Biochemist: A tyrosine flanked by a serine and two acidic residues marks this site on a DUF4178 domain-containing protein from the Patescibacteria group.

The target reads: MHVKDILKLELGSSISIFNEPFTYVGHAQIELDGGHTIRWLYDDEGRMLAVAPQEEELILFRELDEEVEPEDEMILLQGKEHEFSYEDAGNIIEIEGECPVDDEDRLMFSDYQAPGGGIVRLIENENTGESVGYVGVHVSDDDVTEM

The starting minibinder reads: NEEEDRERLKELASALRFLIRLILPKEERRGIYLEIKRRLKAAGESREEMLRALEFMIEVLERLIEAAADDPEKRARAEALRRAVEEFYRRQSQ

The predicted pose of the binder on its target:
């Protein structure tokens, strides 16, 4: 399933990711400071499918139960070192359905990657002062199917 | 003013991060992203550090232009961003 088809999903519909259902219940569209947009889709189980359309990138995230803090640009999670790989910031320009963020919120996020492909994303919301962590893996088009 | 200048720097840096992802192989990106992060933090401390951050961004853009030599569209985007960063650099230097 192509990224462009994922961006056209209707609220309440389900797709299969890694042979498990992802029931799309909401999204946030974010305009990054450089002018490009990304979209985070949320399911009914607290997962987030992060979509970067211009890079054709999909990452399936699950919210972390524990707080993590980087030390020297590294996060140790479950015995694995995740090294800083990327950061950006932007503003939410669209909300649809159920989301843990609000329209016009300003977000900052940073990514940390482990050898073997695990990704930790730390998200800070300037408007609420809240921080949340996610851990995820890259998803290919072949891993996503219509249901 | 100082707030506008910081916002402009963030805009340019975000555009640069996007081009790095589009043009450079994955293994070459992380070190550059980390240096951008360090330079942006330092740029909040003084005008001298702001100028050094912009100089670093120009160096990266020159590398991107060379790496995109066989892709006119990607090269043109990198050249346009370099001009925008150079214009901002000149304004900060006055």

Structural biologist: That is target Y86, on a strand faced by binder helices 1 and 2. Every structure and effect here is predicted, with no binding measurements involved.

Biochemist: Binder K37, on helix 2, rests against target E73, F84 and E87, forming a salt bridge with E87. Does K37H undermine what the design already does well?

Structural biologist: No, it builds on it with a large predicted gain and becomes the current lead. H37 keeps those neighbors and hydrogen-bonds to E87, so a compact polar ring seems to suit the spot. Salt bridges also appear from binder E7 to target R106, and from binder R38 and K41 to target E73.

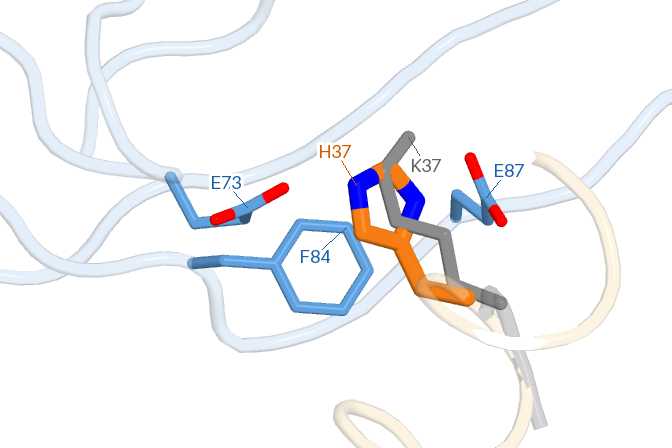
K37H beside target E73, F84 and E87, with the old side chain gray, the new one orange and target residues blue. The close-ups each come from a single predicted structure, whose polar contacts are dashed; the description keeps to bonds found in a majority of the models.

Biochemist: On helix 1, binder F18 lies against target H36 and Q54, and binder R21 pairs with target E55. Can I order F18Y with R21G without worrying about losing binding?

Structural biologist: No, predicted binding drops sharply, and no reliable pose emerges. Glycine removes a charge and may destabilize the helix, while tyrosine's hydroxyl may not fit. Either could be responsible.

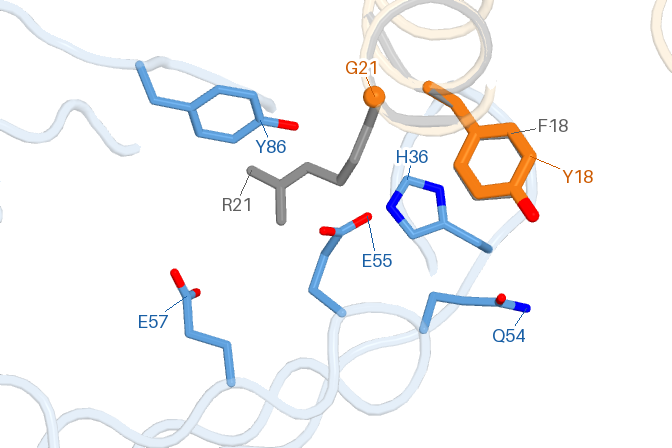
F18Y and R21G overlaid on the earlier pose, near target H36, Q54, E55, E57 and Y86.

Biochemist: Binder R17 touches target Y86, hydrogen-bonds to E87's backbone and forms salt bridges with E87 and D88. Binder L40 only grazes E87. Tighter or looser after R17K with L40Y?

Structural biologist: Much looser, by prediction, and the binder cannot be placed with confidence. Lysine may fail to reproduce arginine's spread of hydrogen bonds, though the bulkier Y40 could also be to blame.

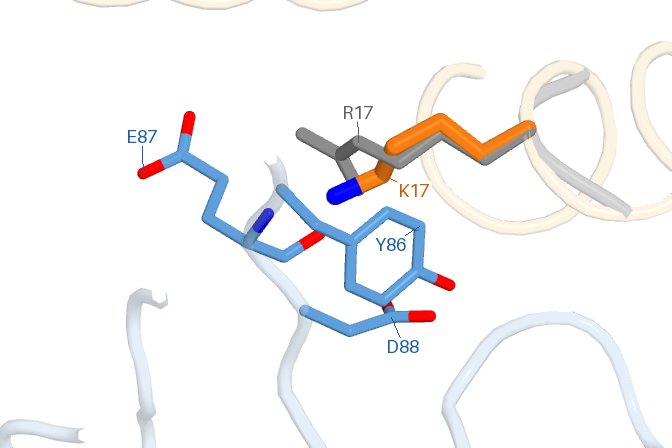
R17K overlaid on the earlier pose, near target Y86, E87 and D88.

Biochemist: Binder R30, on helix 2, pairs with target E83 and touches S85. Does R30H, together with R17Y at that same acidic strand, undermine the current lead?

Structural biologist: Yes, modelled binding weakens. Y17 still touches target Y86 and hydrogen-bonds to E87, while H30 hydrogen-bonds to E83 and F84's backbone. Both positions lose their salt bridges, which probably matters on such an acidic surface.

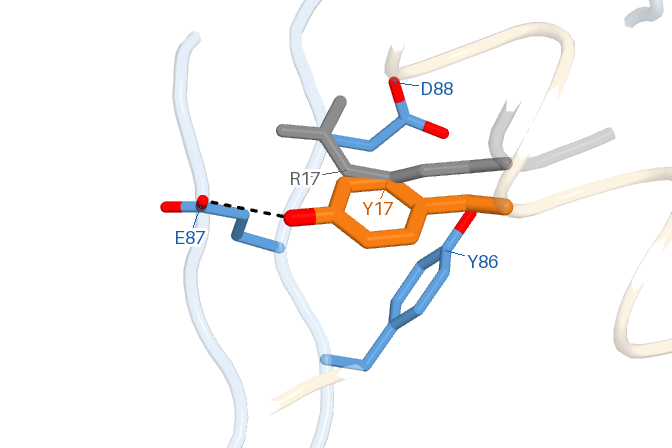
R17Y beside target Y86, E87 and D88.

Biochemist: Binder A15 just brushes target G34, in a loop. Can I safely order A15Q?

Structural biologist: Yes, binding is expected to hold steady. Q15 settles against G34, but that apparently adds little, and the current lead keeps its alanine.

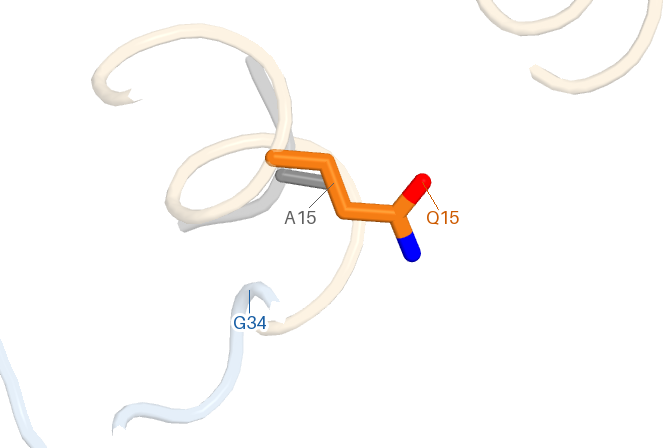
A15Q beside target G34.

Biochemist: Next door, binder S14 sits against target D33 and hydrogen-bonds to D88 and G34's backbone. Tighter or looser with S14P?

Structural biologist: Far looser in the prediction. P14 touches D33 but makes neither hydrogen bond, and binder R17 loses its hold on target Y86 and D88. Losing the hydroxyl and straining the helix probably both hurt.

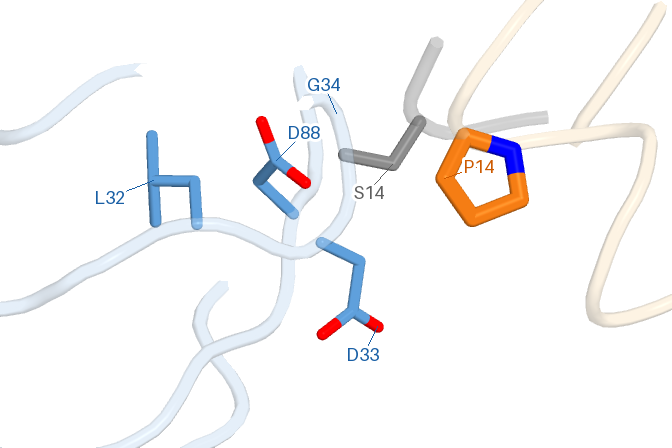
S14P among target L32, D33, G34 and D88.

Biochemist: Binder E7 pairs with target R106, and binder L34 lies against target E73 and F84. Does E7W with L34R undermine the interface?

Structural biologist: Yes, predicted binding suffers badly, with no dependable pose. One mutation removes a salt bridge and the other puts a charge against an aromatic ring. I suspect the latter, but they are not separated.

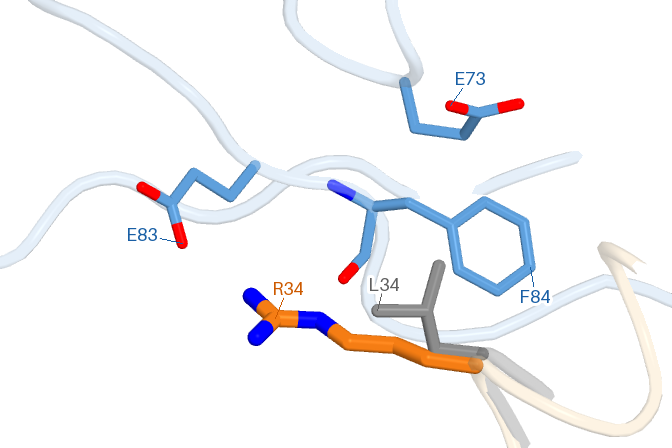
L34R overlaid on the earlier pose, near target E73, E83 and F84.

Biochemist: Binder I20, on helix 1, makes no lasting contact with the target. Can I order I20V without losing binding?

Structural biologist: Yes, binding is predicted to improve, making this the current lead. V20 also stays clear of the target, and binder E7's salt bridge to target R106 disappears. The contacts don't explain the gain.

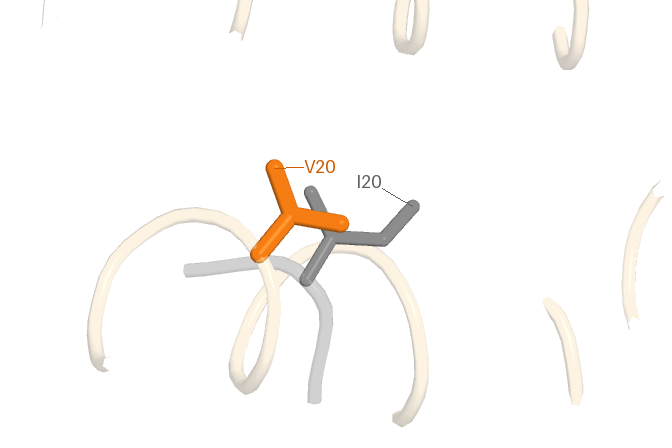
I20V, with no target residue close enough to draw.

Biochemist: Binder H37 nestles among target E73, F84 and E87, hydrogen-bonding to E87. Tighter or looser after H37Y?

Structural biologist: Considerably looser, as modelled. Y37 keeps the neighbors but loses the hydrogen bond, and salt bridges gained elsewhere don't compensate. Since lysine also did worse, histidine's size and bonding geometry may count for more than charge or a ring alone.

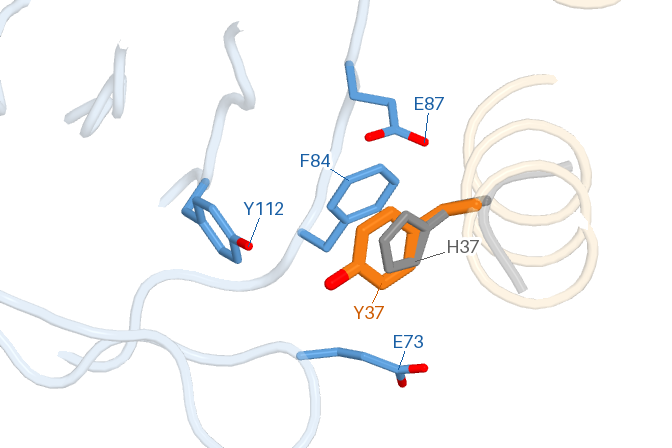
H37Y near target E73, F84, E87 and Y112.

Biochemist: Binder K10 sits near target R106, positive beside positive. Does K10R undermine anything?

Structural biologist: No, it keeps pace in predicted binding and is not carried forward. R10 has the same charge beside R106, so any repulsion presumably remains.

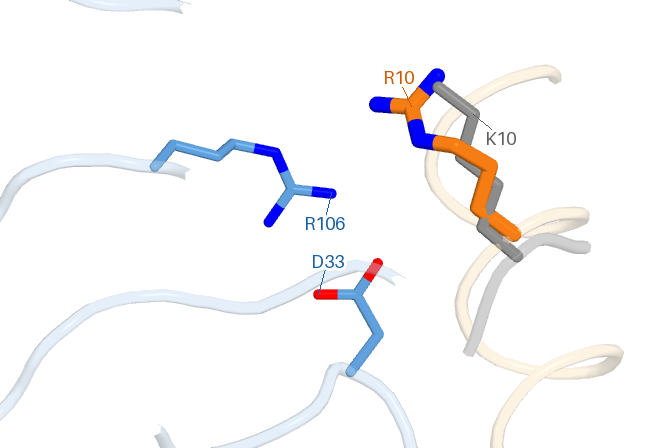
K10R near target D33 and R106.

Biochemist: Binder S14 hydrogen-bonds to target G34 and D88, and binder H37 to target E87. Can I order S14L with H37K without worry?

Structural biologist: No, expected binding falls steeply, and no trustworthy pose is found. Leucine cannot make serine's hydrogen bonds and may crowd the loop, while K37 undoes an earlier gain. Both plausibly contribute.

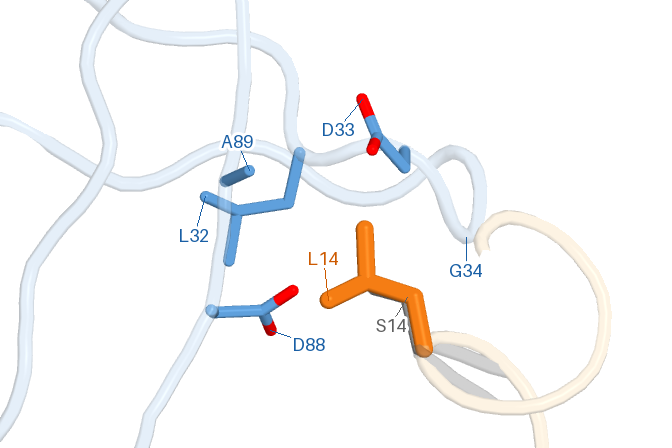
S14L overlaid on the earlier pose, near target L32, D33, G34, D88 and A89.

Biochemist: Binder K10 still neighbors target R106, and binder A15 skims target G34. Tighter or looser after K10R with A15E?

Structural biologist: Neither, really, by prediction, so the current lead stands. R10 remains near R106 and E15 hardly reaches G34. Position 15 seems peripheral enough to tolerate even an acid.

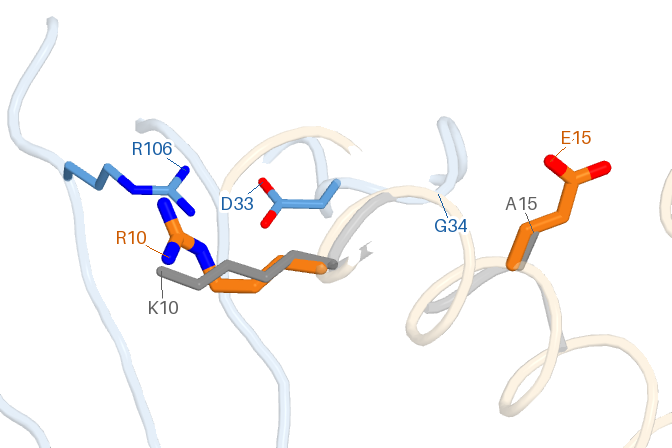
K10R and A15E near target D33, G34 and R106.

Biochemist: Binder Y33, on helix 2, covers target S85 and Y86. Does Y33H, along with K10R beside target R106, undermine the current lead?

Structural biologist: No, it builds on it in the prediction, and both mutations are kept. H33 touches Y86, and R10 stays near R106. Binder R21 gains a salt bridge to target E57, while binder R30 loses a hydrogen bond to target Q113. Because K10R alone changed little, Y33H is the likelier cause, perhaps through a better fit of its smaller ring.

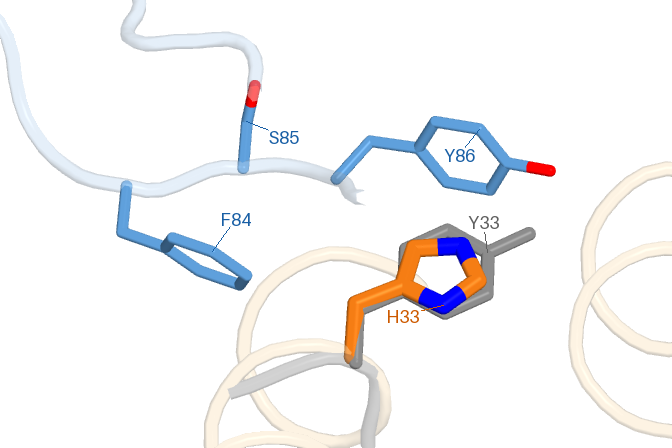
Y33H beside target F84, S85 and Y86.

Biochemist: Binder R21 now touches target Y86 and forms salt bridges with E55 and E57, while binder L22 scarcely meets target Q54. Can I order R21K with L22I without losing binding?

Structural biologist: Yes, computed binding improves, and this becomes the current lead. K21 preserves those contacts, I22 rests against target E55, and binder H33 gains a hydrogen bond to target S85's backbone. A closer fit may explain it, though neither mutation can take sole credit.

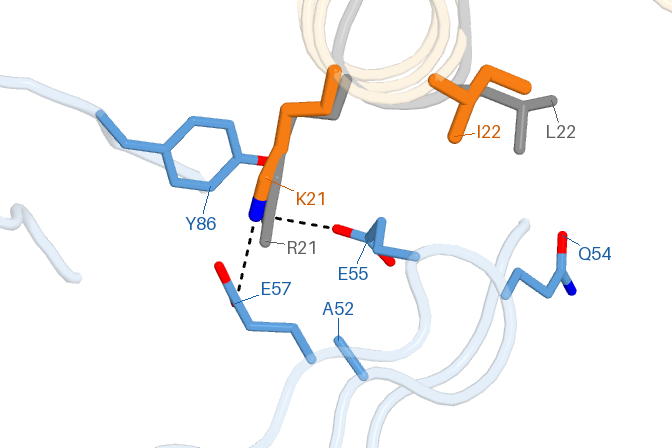
R21K and L22I near target A52, Q54, E55, E57 and Y86.

Biochemist: Binder L40 on helix 2 and V85 on helix 4 have no consistent target contact. Tighter or looser after L40M with V85A?

Structural biologist: Neither, according to the prediction, and they are not kept. M40 and A85 also stay off the target, which probably explains the indifference.

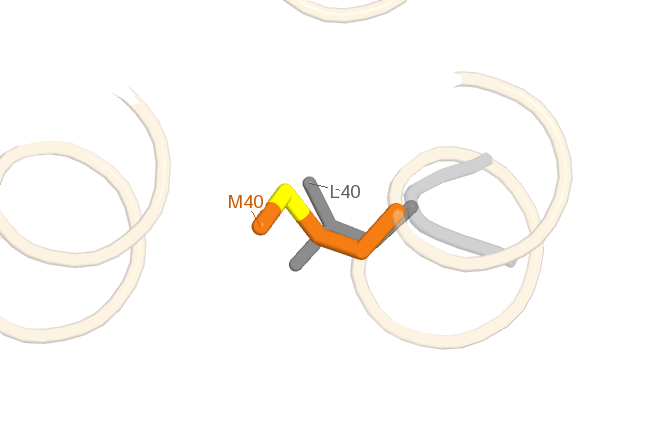
L40M, with no target residue close enough to draw.

Biochemist: Binder K21 touches target Y86 and pairs with E55 and E57, while binder A69 sits in a loop without steady target contact. Does K21R with A69R undermine the current lead?

Structural biologist: No, modelled binding keeps pace, so the current lead stays. R21 retains the salt bridges and adds a hydrogen bond to target Y86, but binder H33 loses its bond to target S85. R69 stays off the target. Either positive residue seems to serve at 21.

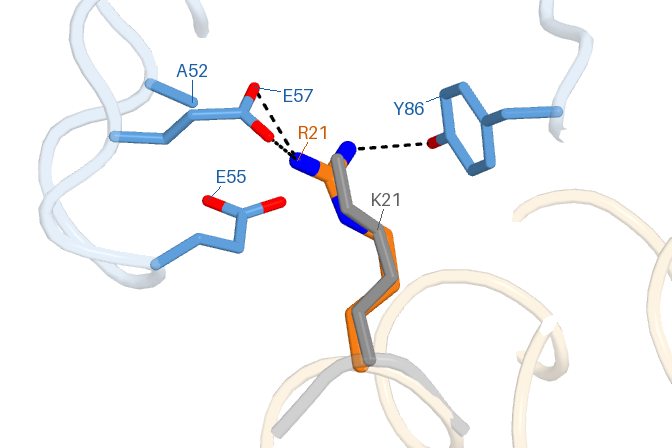
K21R near target A52, E55, E57 and Y86.

Biochemist: Which design comes out best?

Structural biologist: The one carrying K10R, I20V, R21K, L22I, Y33H and K37H. It has a confidently modelled interface and is predicted to bind far better than the start.

Its sequence reads: NEEEDRERLRELASALRFLVKIILPKEERRGIHLEIHRRLKAAGESREEMLRALEFMIEVLERLIEAAADDPEKRARAEALRRAVEEFYRRQSQ

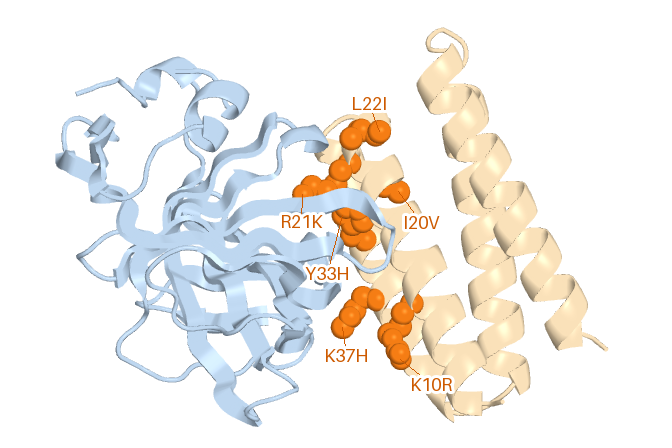
The final complex, with the target pale blue, the binder pale orange and side chains that differ from the start as orange spheres.

Biochemist: So what does this target want from a binder?

Structural biologist: The predictions favor positive charges facing its acids, with compact hydrogen-bonding side chains alongside. On binder helix 1, that means serine at 14 for target G34 and D88, arginine at 17 for target E87 and D88, and lysine or arginine at 21 for target E55 and E57. Binder F18 and I22 supply packing around target E55, and valine is preferred at 20 for unclear reasons.

On helix 2, they favor histidine at 33 against target S85 and Y86, and at 37 against target F84 and E87. Binder L34 covers target F84, flanked by R30 near target S85 and R38 paired with target E73. Binder positions 10 and 15 tolerated the mutations tried.

The predictions argue against proline at 14 and tyrosine or lysine at 37. Leucine at 14, replacing R17, F18 or R30, glycine at 21 and arginine at 34 also look risky, although that evidence comes only from paired mutations.